User: What surface does this nanobody cover on its target, a tetratricopeptide repeat protein?

Target: DATAQFLLGFAYATGEGVRQDNRTAVEWFRKAADQGDAKAQYYLGVAYATGKGVRQDNRTAVEWYRKAADQGDATAQYNLG

Starting nanobody: QVQLQESGGGSVQAGGSLKLSCAASGRTSGIEVMGWFRQAPGQDREFVATISYRGGTEYADSVKGRFTISRDNAKNTGYLQMNSLKPEDTAVYYCAALKRLDYTTYVYRLYWGQGTQVTVSS

Predicted structure:
Amino acid sequence: DATAQFLLGFAYATGEGVRQDNRTAVEWFRKAADQGDAKAQYYLGVAYATGKGVRQDNRTAVEWYRKAADQGDATAQYNLG
Amino acid sequence: QVQLQESGGGSVQAGGSLKLSCAASGRTSGIEVMGWFRQAPGQDREFVATISYRGGTEYADSVKGRFTISRDNAKNTGYLQMNSLKPEDTAVYYCAALKRLDYTTYVYRLYWGQGTQVTVSS
């Protein structure tokens, strides 16, 4: 389930209560994002923009932000501008 | 502010069962996901199971078929039914809750309980 998977991505990305592991976080975010979960698409975009858990890639970040923004995510729209 | 209180831990022999509960209190609106993690001595805390508000689940491979996560949204309580327990399941079990703080942006906060000990002896 994408929303259940999002908690896992969030936990490993922030390191709150678990040992931070950005690669594991990206794996969970990717699973949820591929199912169309806008929040996971946004956080995956952040990972690509910052190079945390993946090689930094601003074009890929924009692609993920655009997918989240198409679902009405104001934060993703702001980051595209 | 959300407070999580676990209960139901204890000692059982291998093959036994336990049911853990996690009661959320305080400002509980917006809790979208509840979950259970565990930490054995000398190991990193690892995910066990998570459940969304609408009942979708995710399980670690090591517990599939033996553990069942559930939640009662009216009571803001999550549960972990643990069957066919093994000595390798011995750990402190922690409840987690993911709360959405802002519905116009993706701002979240993760809350944790203080843990409950589960000991499985052979």
């Amino acid at each position: 389930d994408a929303t259940a998977q999002f908690l896992l991505g969030f936990a490993y990305a922030t390191g709150e209560g678990v040992r931070q592991d950005n690669r594991t976080a990206v794996e969970w975010f990717r699973k949820a994002a591929d199912q169309g979960d806008a929040k996971a698409q946004y956080y995956l975009g952040v990972a690509y923009a910052t190079g945390k858990g993946v090689r930094q890639d601003n074009r890929t970040a924009v692609e993920w932000y655009r997918k989240a923004a198409d679902q009405g995510d104001a934060t993703a729209q702001y980051n595209l501008g | 502010q959300v407070q999580l209180q676990e209960s139901g831990g204890g000692s059982v022999q291998a093959g036994g069962s336990l049911k853990l509960s996690c009661a959320a209190s305080g400002r509980t609106s917006g809790i979208e996901v509840m979950g259970w993690f565990r930490q054995a001595p000398g190991q990193d805390r690892e995910f066990v199971a998570t459940i969304s508000y609408r009942g979708g689940t995710e399980y670690a491979d090591s517990v599939k078929g033996r553990f069942t996560i559930s939640r009662d949204n009216a009571k803001n309580t999550g549960y972990l039914q643990m069957n066919s327990l093994k000595p390798e399941d011995t750990a402190v079990y922690y409840c987690a809750a993911l709360k959405r703080l802002d519905y116009t942006t993706y701002v979240y906060r993760l809350y944790w309980g203080q843990g409950t000990q589960v000991t499985v002896s052979s």

Model: It covers a largely hydrophobic helical face around target L7, L8 and F10, extending to W28, the E16–R19 loop and A38–Y43. Numbering is sequential along each chain, not an antibody scheme. Structures and binding effects here are computed estimates, not measurements. Each trial is compared with the reference, the best design so far, and its substitutions carry forward only if it improves on that.

User: The first trial is T104S/L110F, in CDR3. Binder T104 has no steady contact, while L110 sits against target L7, F10 and A11. What happens to engagement?

Model: It is probably much weaker. F110 adds target E16 and the S104 backbone hydrogen-bonds to target T75, but binder T50 loses its bond to the target A4 backbone. The larger ring may shift the fit.

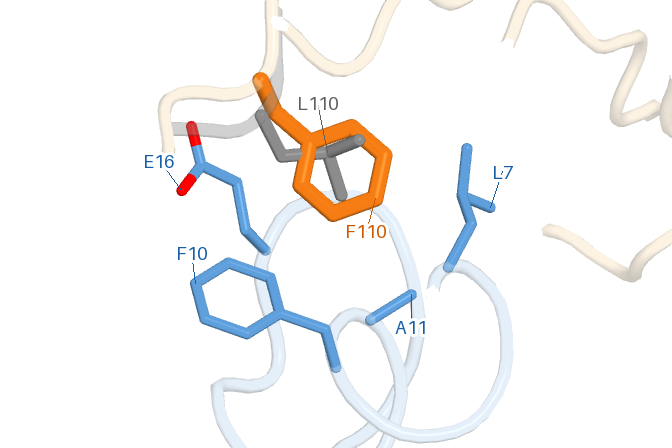
L110F beside target L7, F10, A11 and E16, with the old side chain gray, the new orange and the target blue. Dashes in these pictures mark polar contacts in a single prediction; the text counts only contacts that most of the models share.

User: T50K/L110W changes that leucine and CDR2's T50, which bonds to target A4 and touches L8. Is it a downgrade?

Model: Yes, a large predicted downgrade, with no reliable pose. Both sites may lack room for longer or bulkier side chains.

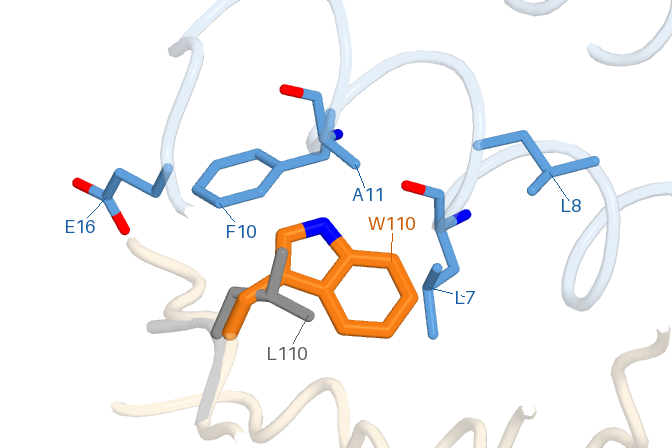
L110W, overlaid on the earlier pose, near target L7, F10 and A11.

User: In CDR1, V33 touches target T3 and L7; in CDR2, S52 touches T3. True or false: V33A/S52D costs binding.

Model: False; it is predicted to gain binding and becomes the reference. A33 keeps target L7, while D52 hydrogen-bonds to the backbone of target T3 and A4. Aspartate suits the exposed amides at a helix start, which may outweigh repulsion from target D1, though neither substitution is isolated.

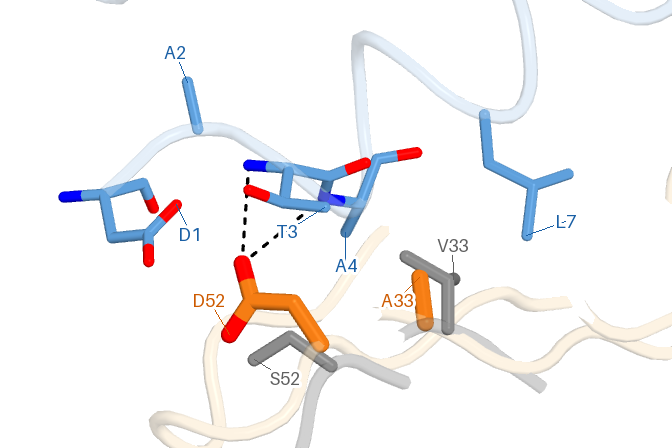
V33A/S52D beside target D1, T3, A4 and L7.

User: A33 touches target L7, and CDR2's Y53 has no lasting contact. How does A33R/Y53S affect the bound state?

Model: It is predicted to be strongly destabilised. R33 reaches target T3 and L7, and S53 makes no steady contact. Framework contacts with target V18, R19 and W28 disappear, suggesting a displaced binder.

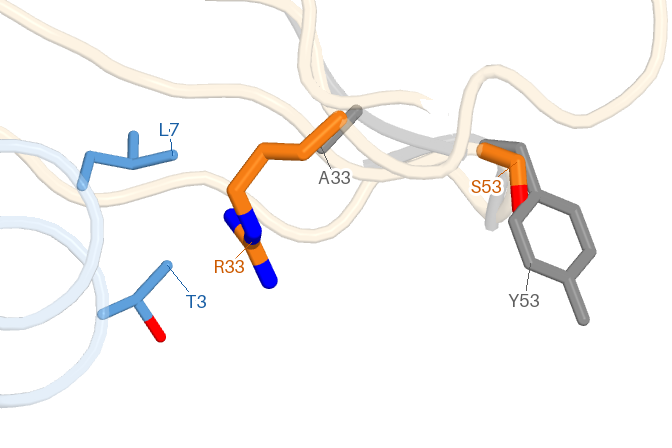
A33R/Y53S near target T3 and L7, with the old binder overlaid on the new pose.

User: CDR1's G35 grazes target L7; CDR2's E58 hydrogen-bonds to target Q5 and touches L8 and W28. Is G35R/E58T better, worse or tied?

Model: Much worse, by prediction, and no dependable pose emerges. Arginine may not fit in glycine's space, and threonine may fall short of target Q5.

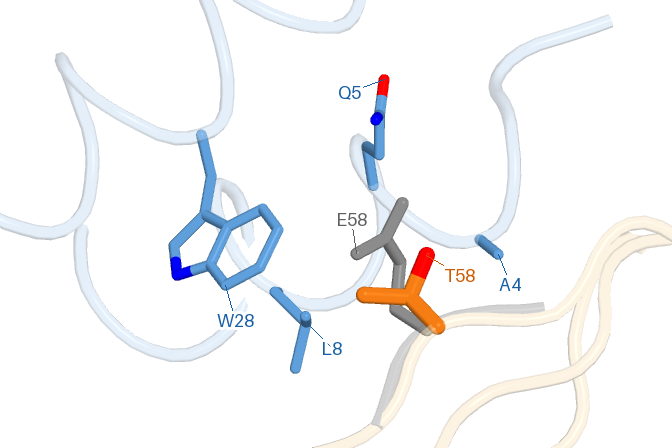
E58T, overlaid on the earlier pose, near target Q5, L8 and W28.

User: D52 bonds to target T3 and A4. CDR3's Y106 lies against target A38, K39 and Y42, its backbone bonding to Y43. What does D52K/Y106N do to engagement?

Model: It probably weakens it greatly. K52 only brushes target T3, and N106 keeps just target Y42 and the Y43 bond. Lost backbone bonding and aromatic surface plausibly outweigh any attraction to target D1.

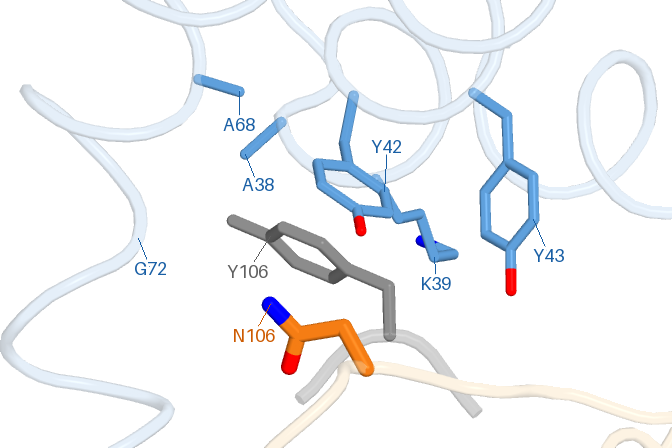
Y106N beside target A38, K39, Y42 and Y43.

User: CDR2's R54 skims target D1, and E58 bonds to target Q5. Should R54D/E58F count as a downgrade?

Model: Yes, a predicted downgrade. D54 has no steady partner, and F58 keeps target L8 and W28 but cannot bond to Q5. A new salt bridge between binder E32 and target K39 apparently fails to compensate.

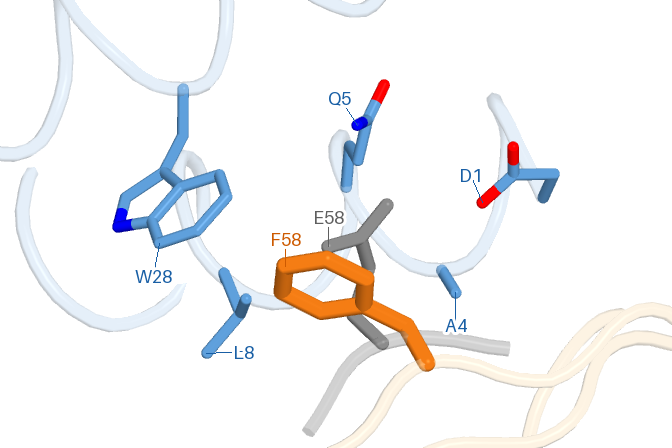
E58F beside target Q5, L8 and W28.

User: T50 bonds to target A4 and touches L8, while Y53 has no steady partner. True or false: T50M/Y53F costs binding.

Model: True; a large loss is predicted. M50 touches target A4 and L7 without the hydrogen bond, and F53 stays unengaged. Framework contacts with target R19 and W28 also go, perhaps because methionine needs more room.

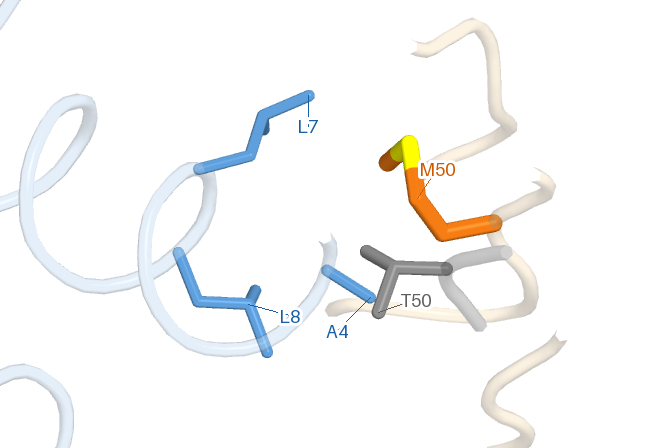
T50M beside target A4, L7 and L8.

User: D52W/Y106I replaces the aspartate at target T3 and A4 and the tyrosine at target A38–Y43. How does the bound state respond?

Model: It is expected to be greatly destabilised. W52 touches target D1 and bonds to T3 but loses A4, while I106 touches only target Y43. Isoleucine probably cannot cover the ring's footprint.

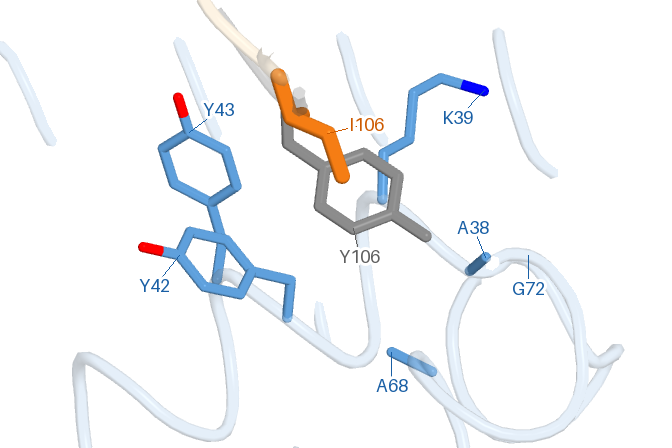
Y106I beside target A38, K39, Y42 and Y43.

User: In CDR3, L98 nestles against target F6, L7 and F10, and R100 has no stable contact. Tag L98S/R100Y as better, worse or tie.

Model: Worse, by a wide predicted margin. S98 retains only target L7, Y100 finds no partner, and the binder's bonds to target A4 vanish. Serine likely leaves the aromatic patch uncovered.

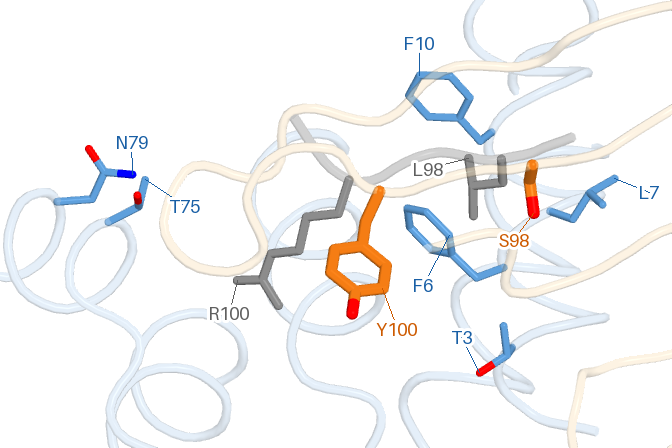
L98S/R100Y with target F6, L7 and F10.

User: Y53K/E58R changes the unengaged tyrosine and the glutamate at target Q5, L8 and W28. What follows for engagement?

Model: It is probably weaker. K53 remains unengaged, and R58 touches target Q5 and W28 without the hydrogen bond. Binder T50 also loses its bond to target A4, so arginine may unsettle this corner.

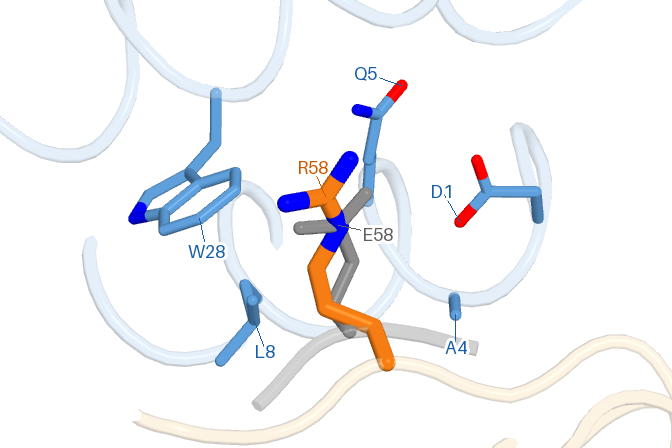
E58R beside target Q5, L8 and W28.

User: A33V/Y53S restores valine where alanine touches target L7 and shortens the unengaged Y53. Is that a downgrade?

Model: Yes, a steep one in the prediction. V33 regains target T3 and S53 has no steady contact, while binder D52 loses its bond to target A4. The contacts explain little; Y53 might support its own loop.

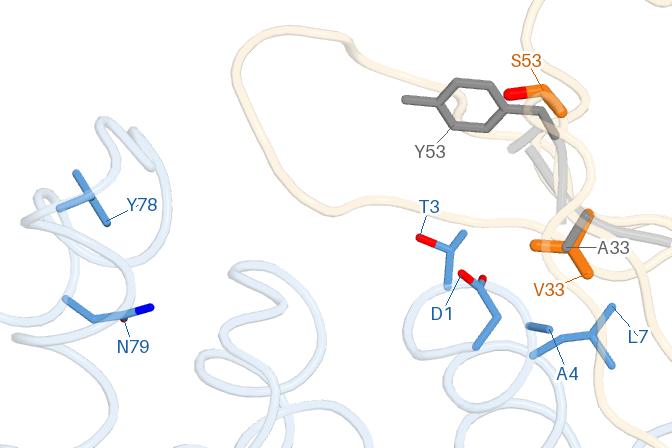
A33V/Y53S with target T3, A4 and L7.

User: R54 skims target D1, and CDR3's Y103 has no lasting contact. True or false: R54F/Y103R costs binding.

Model: False; predicted binding improves, making this the reference. F54 rests against target D1, R103 has no steady partner, and binder D52 loses its bond to target A4. The ring's added contact may help, but the cause is unclear.

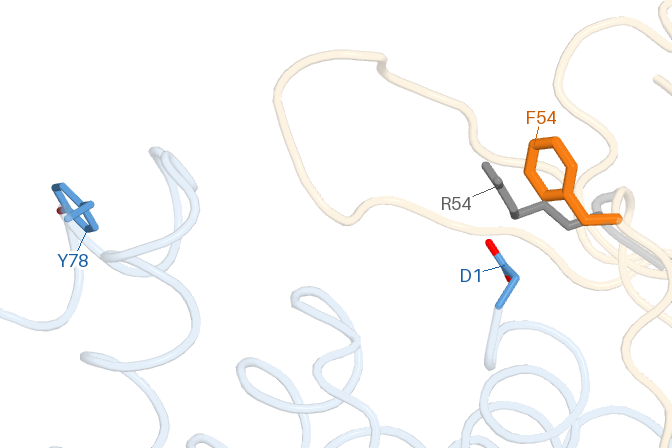
R54F with target D1 and Y78.

User: E58 still bonds to target Q5, and Y106 now also touches target T75 and bonds to D73. What is the impact of E58I/Y106G on the bound state?

Model: It is predicted to be severely destabilised. I58 touches target A4, Q5, L8 and W28 without hydrogen bonding, and G106 makes no steady contact. Losing the tyrosine's broad footprint is a likely contributor.

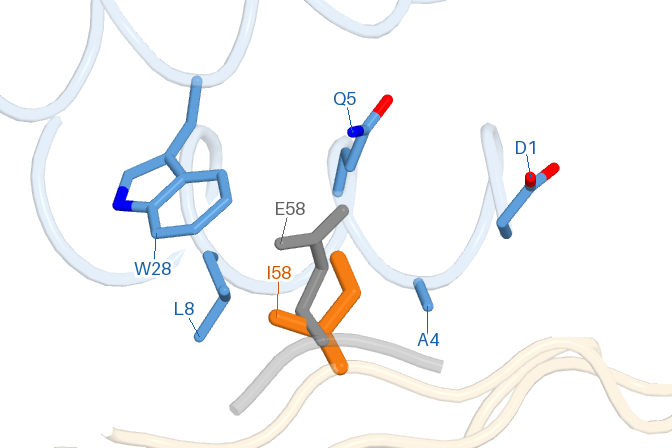
E58I beside target A4, Q5, L8 and W28.

User: L98 touches target F6, L7 and F10; CDR3's Y108 touches target F6, F10 and K39. Is L98I/Y108E better, worse or tied?

Model: Far worse, as modelled. I98 keeps the same partners, while E108 loses target K39 despite its opposite charge. Bonds to target A4 and D73 also go. A carboxylate probably suits the phenylalanines poorly.

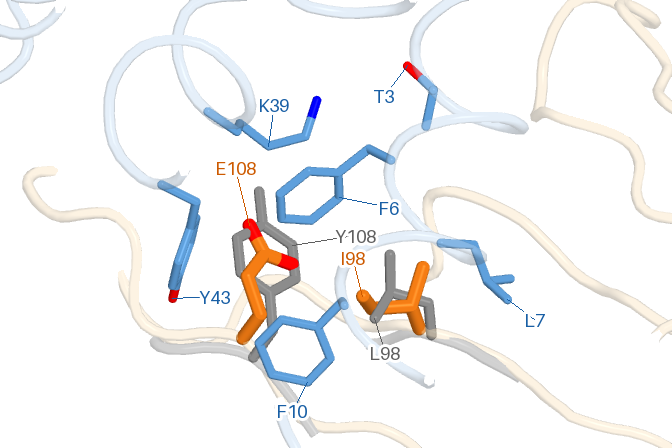
L98I/Y108E beside target F6, L7, F10 and K39.

User: L98Y/T104H changes that leucine and T104, which now grazes target A74 and T75. What happens to engagement?

Model: It is probably far weaker. Y98 keeps only target L7, H104 has no steady contact, and binder A33 and F37 lose target L7. Tyrosine may be the wrong shape for this patch.

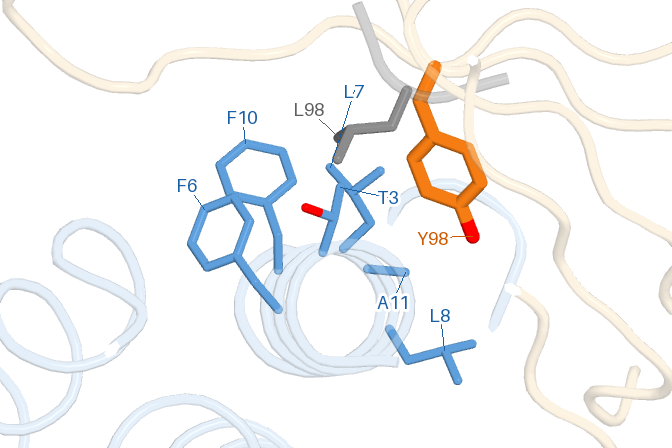
L98Y beside target F6, L7 and F10.

User: T50I/Y106F removes the hydroxyls from residues that bond to target A4 and D73, respectively. Is it a downgrade?

Model: Yes, a predicted downgrade. I50 touches target A4, L7 and L8, and F106 keeps most ring contacts but loses target T75. Both side-chain hydrogen bonds disappear, suggesting that hydrophobic contact alone is insufficient.

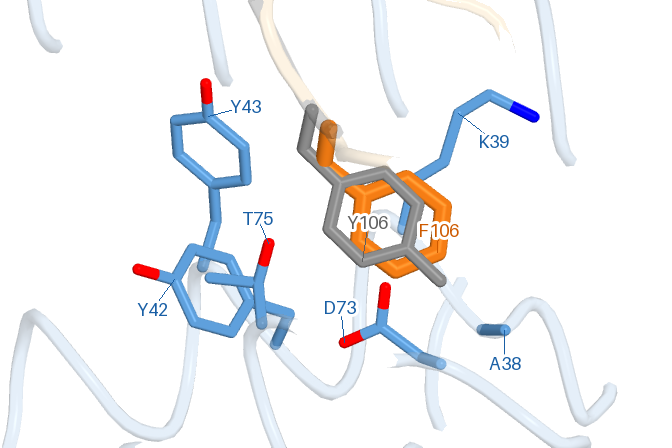
Y106F beside target K39, Y42, D73 and T75.

User: Which design comes out best, and what does this target want?

Model: The best predicted design carries V33A/S52D/R54F/Y103R, and its modelled interface is confident.

Final nanobody: QVQLQESGGGSVQAGGSLKLSCAASGRTSGIEAMGWFRQAPGQDREFVATIDYFGGTEYADSVKGRFTISRDNAKNTGYLQMNSLKPEDTAVYYCAALKRLDRTTYVYRLYWGQGTQVTVSS

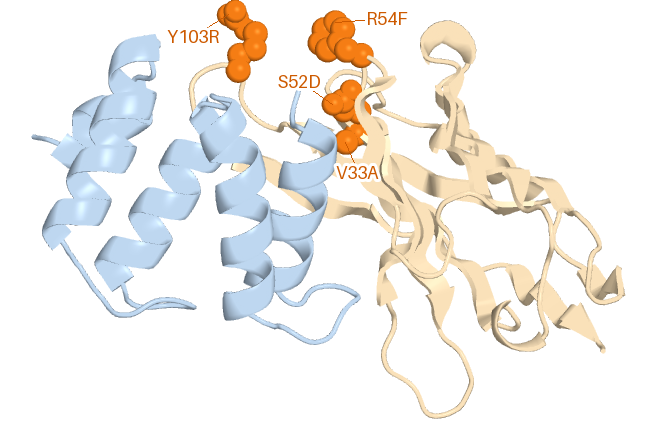
The final complex, with the target pale blue, the binder pale orange and the substituted side chains as orange spheres.

The predictions favor leucines at binder 98 and 110 and tyrosine at 108 over the target's F6/L7/F10 patch, with Y106 spanning target A38–Y43 and bonding to D73. Framework F37, F47, D44, R45 and W112, never varied, cover target L7, L8, W28 and the E16–R19 loop.

Around the target's first helix, they favor a small residue at binder 33, aspartate at 52, threonine at 50 bonding to target A4, and glutamate at 58 bonding to target Q5. Binder F54 and R103 help as a pair.

They disfavor extra bulk at binder 35, 50 and 110, removing the rings at 106 and 108, and trading hydrogen bonds for hydrophobic contact. Every variant replacing binder Y53 also fares worse, despite its lack of steady contact. Because substitutions come in pairs, these preferences at individual positions remain inferences.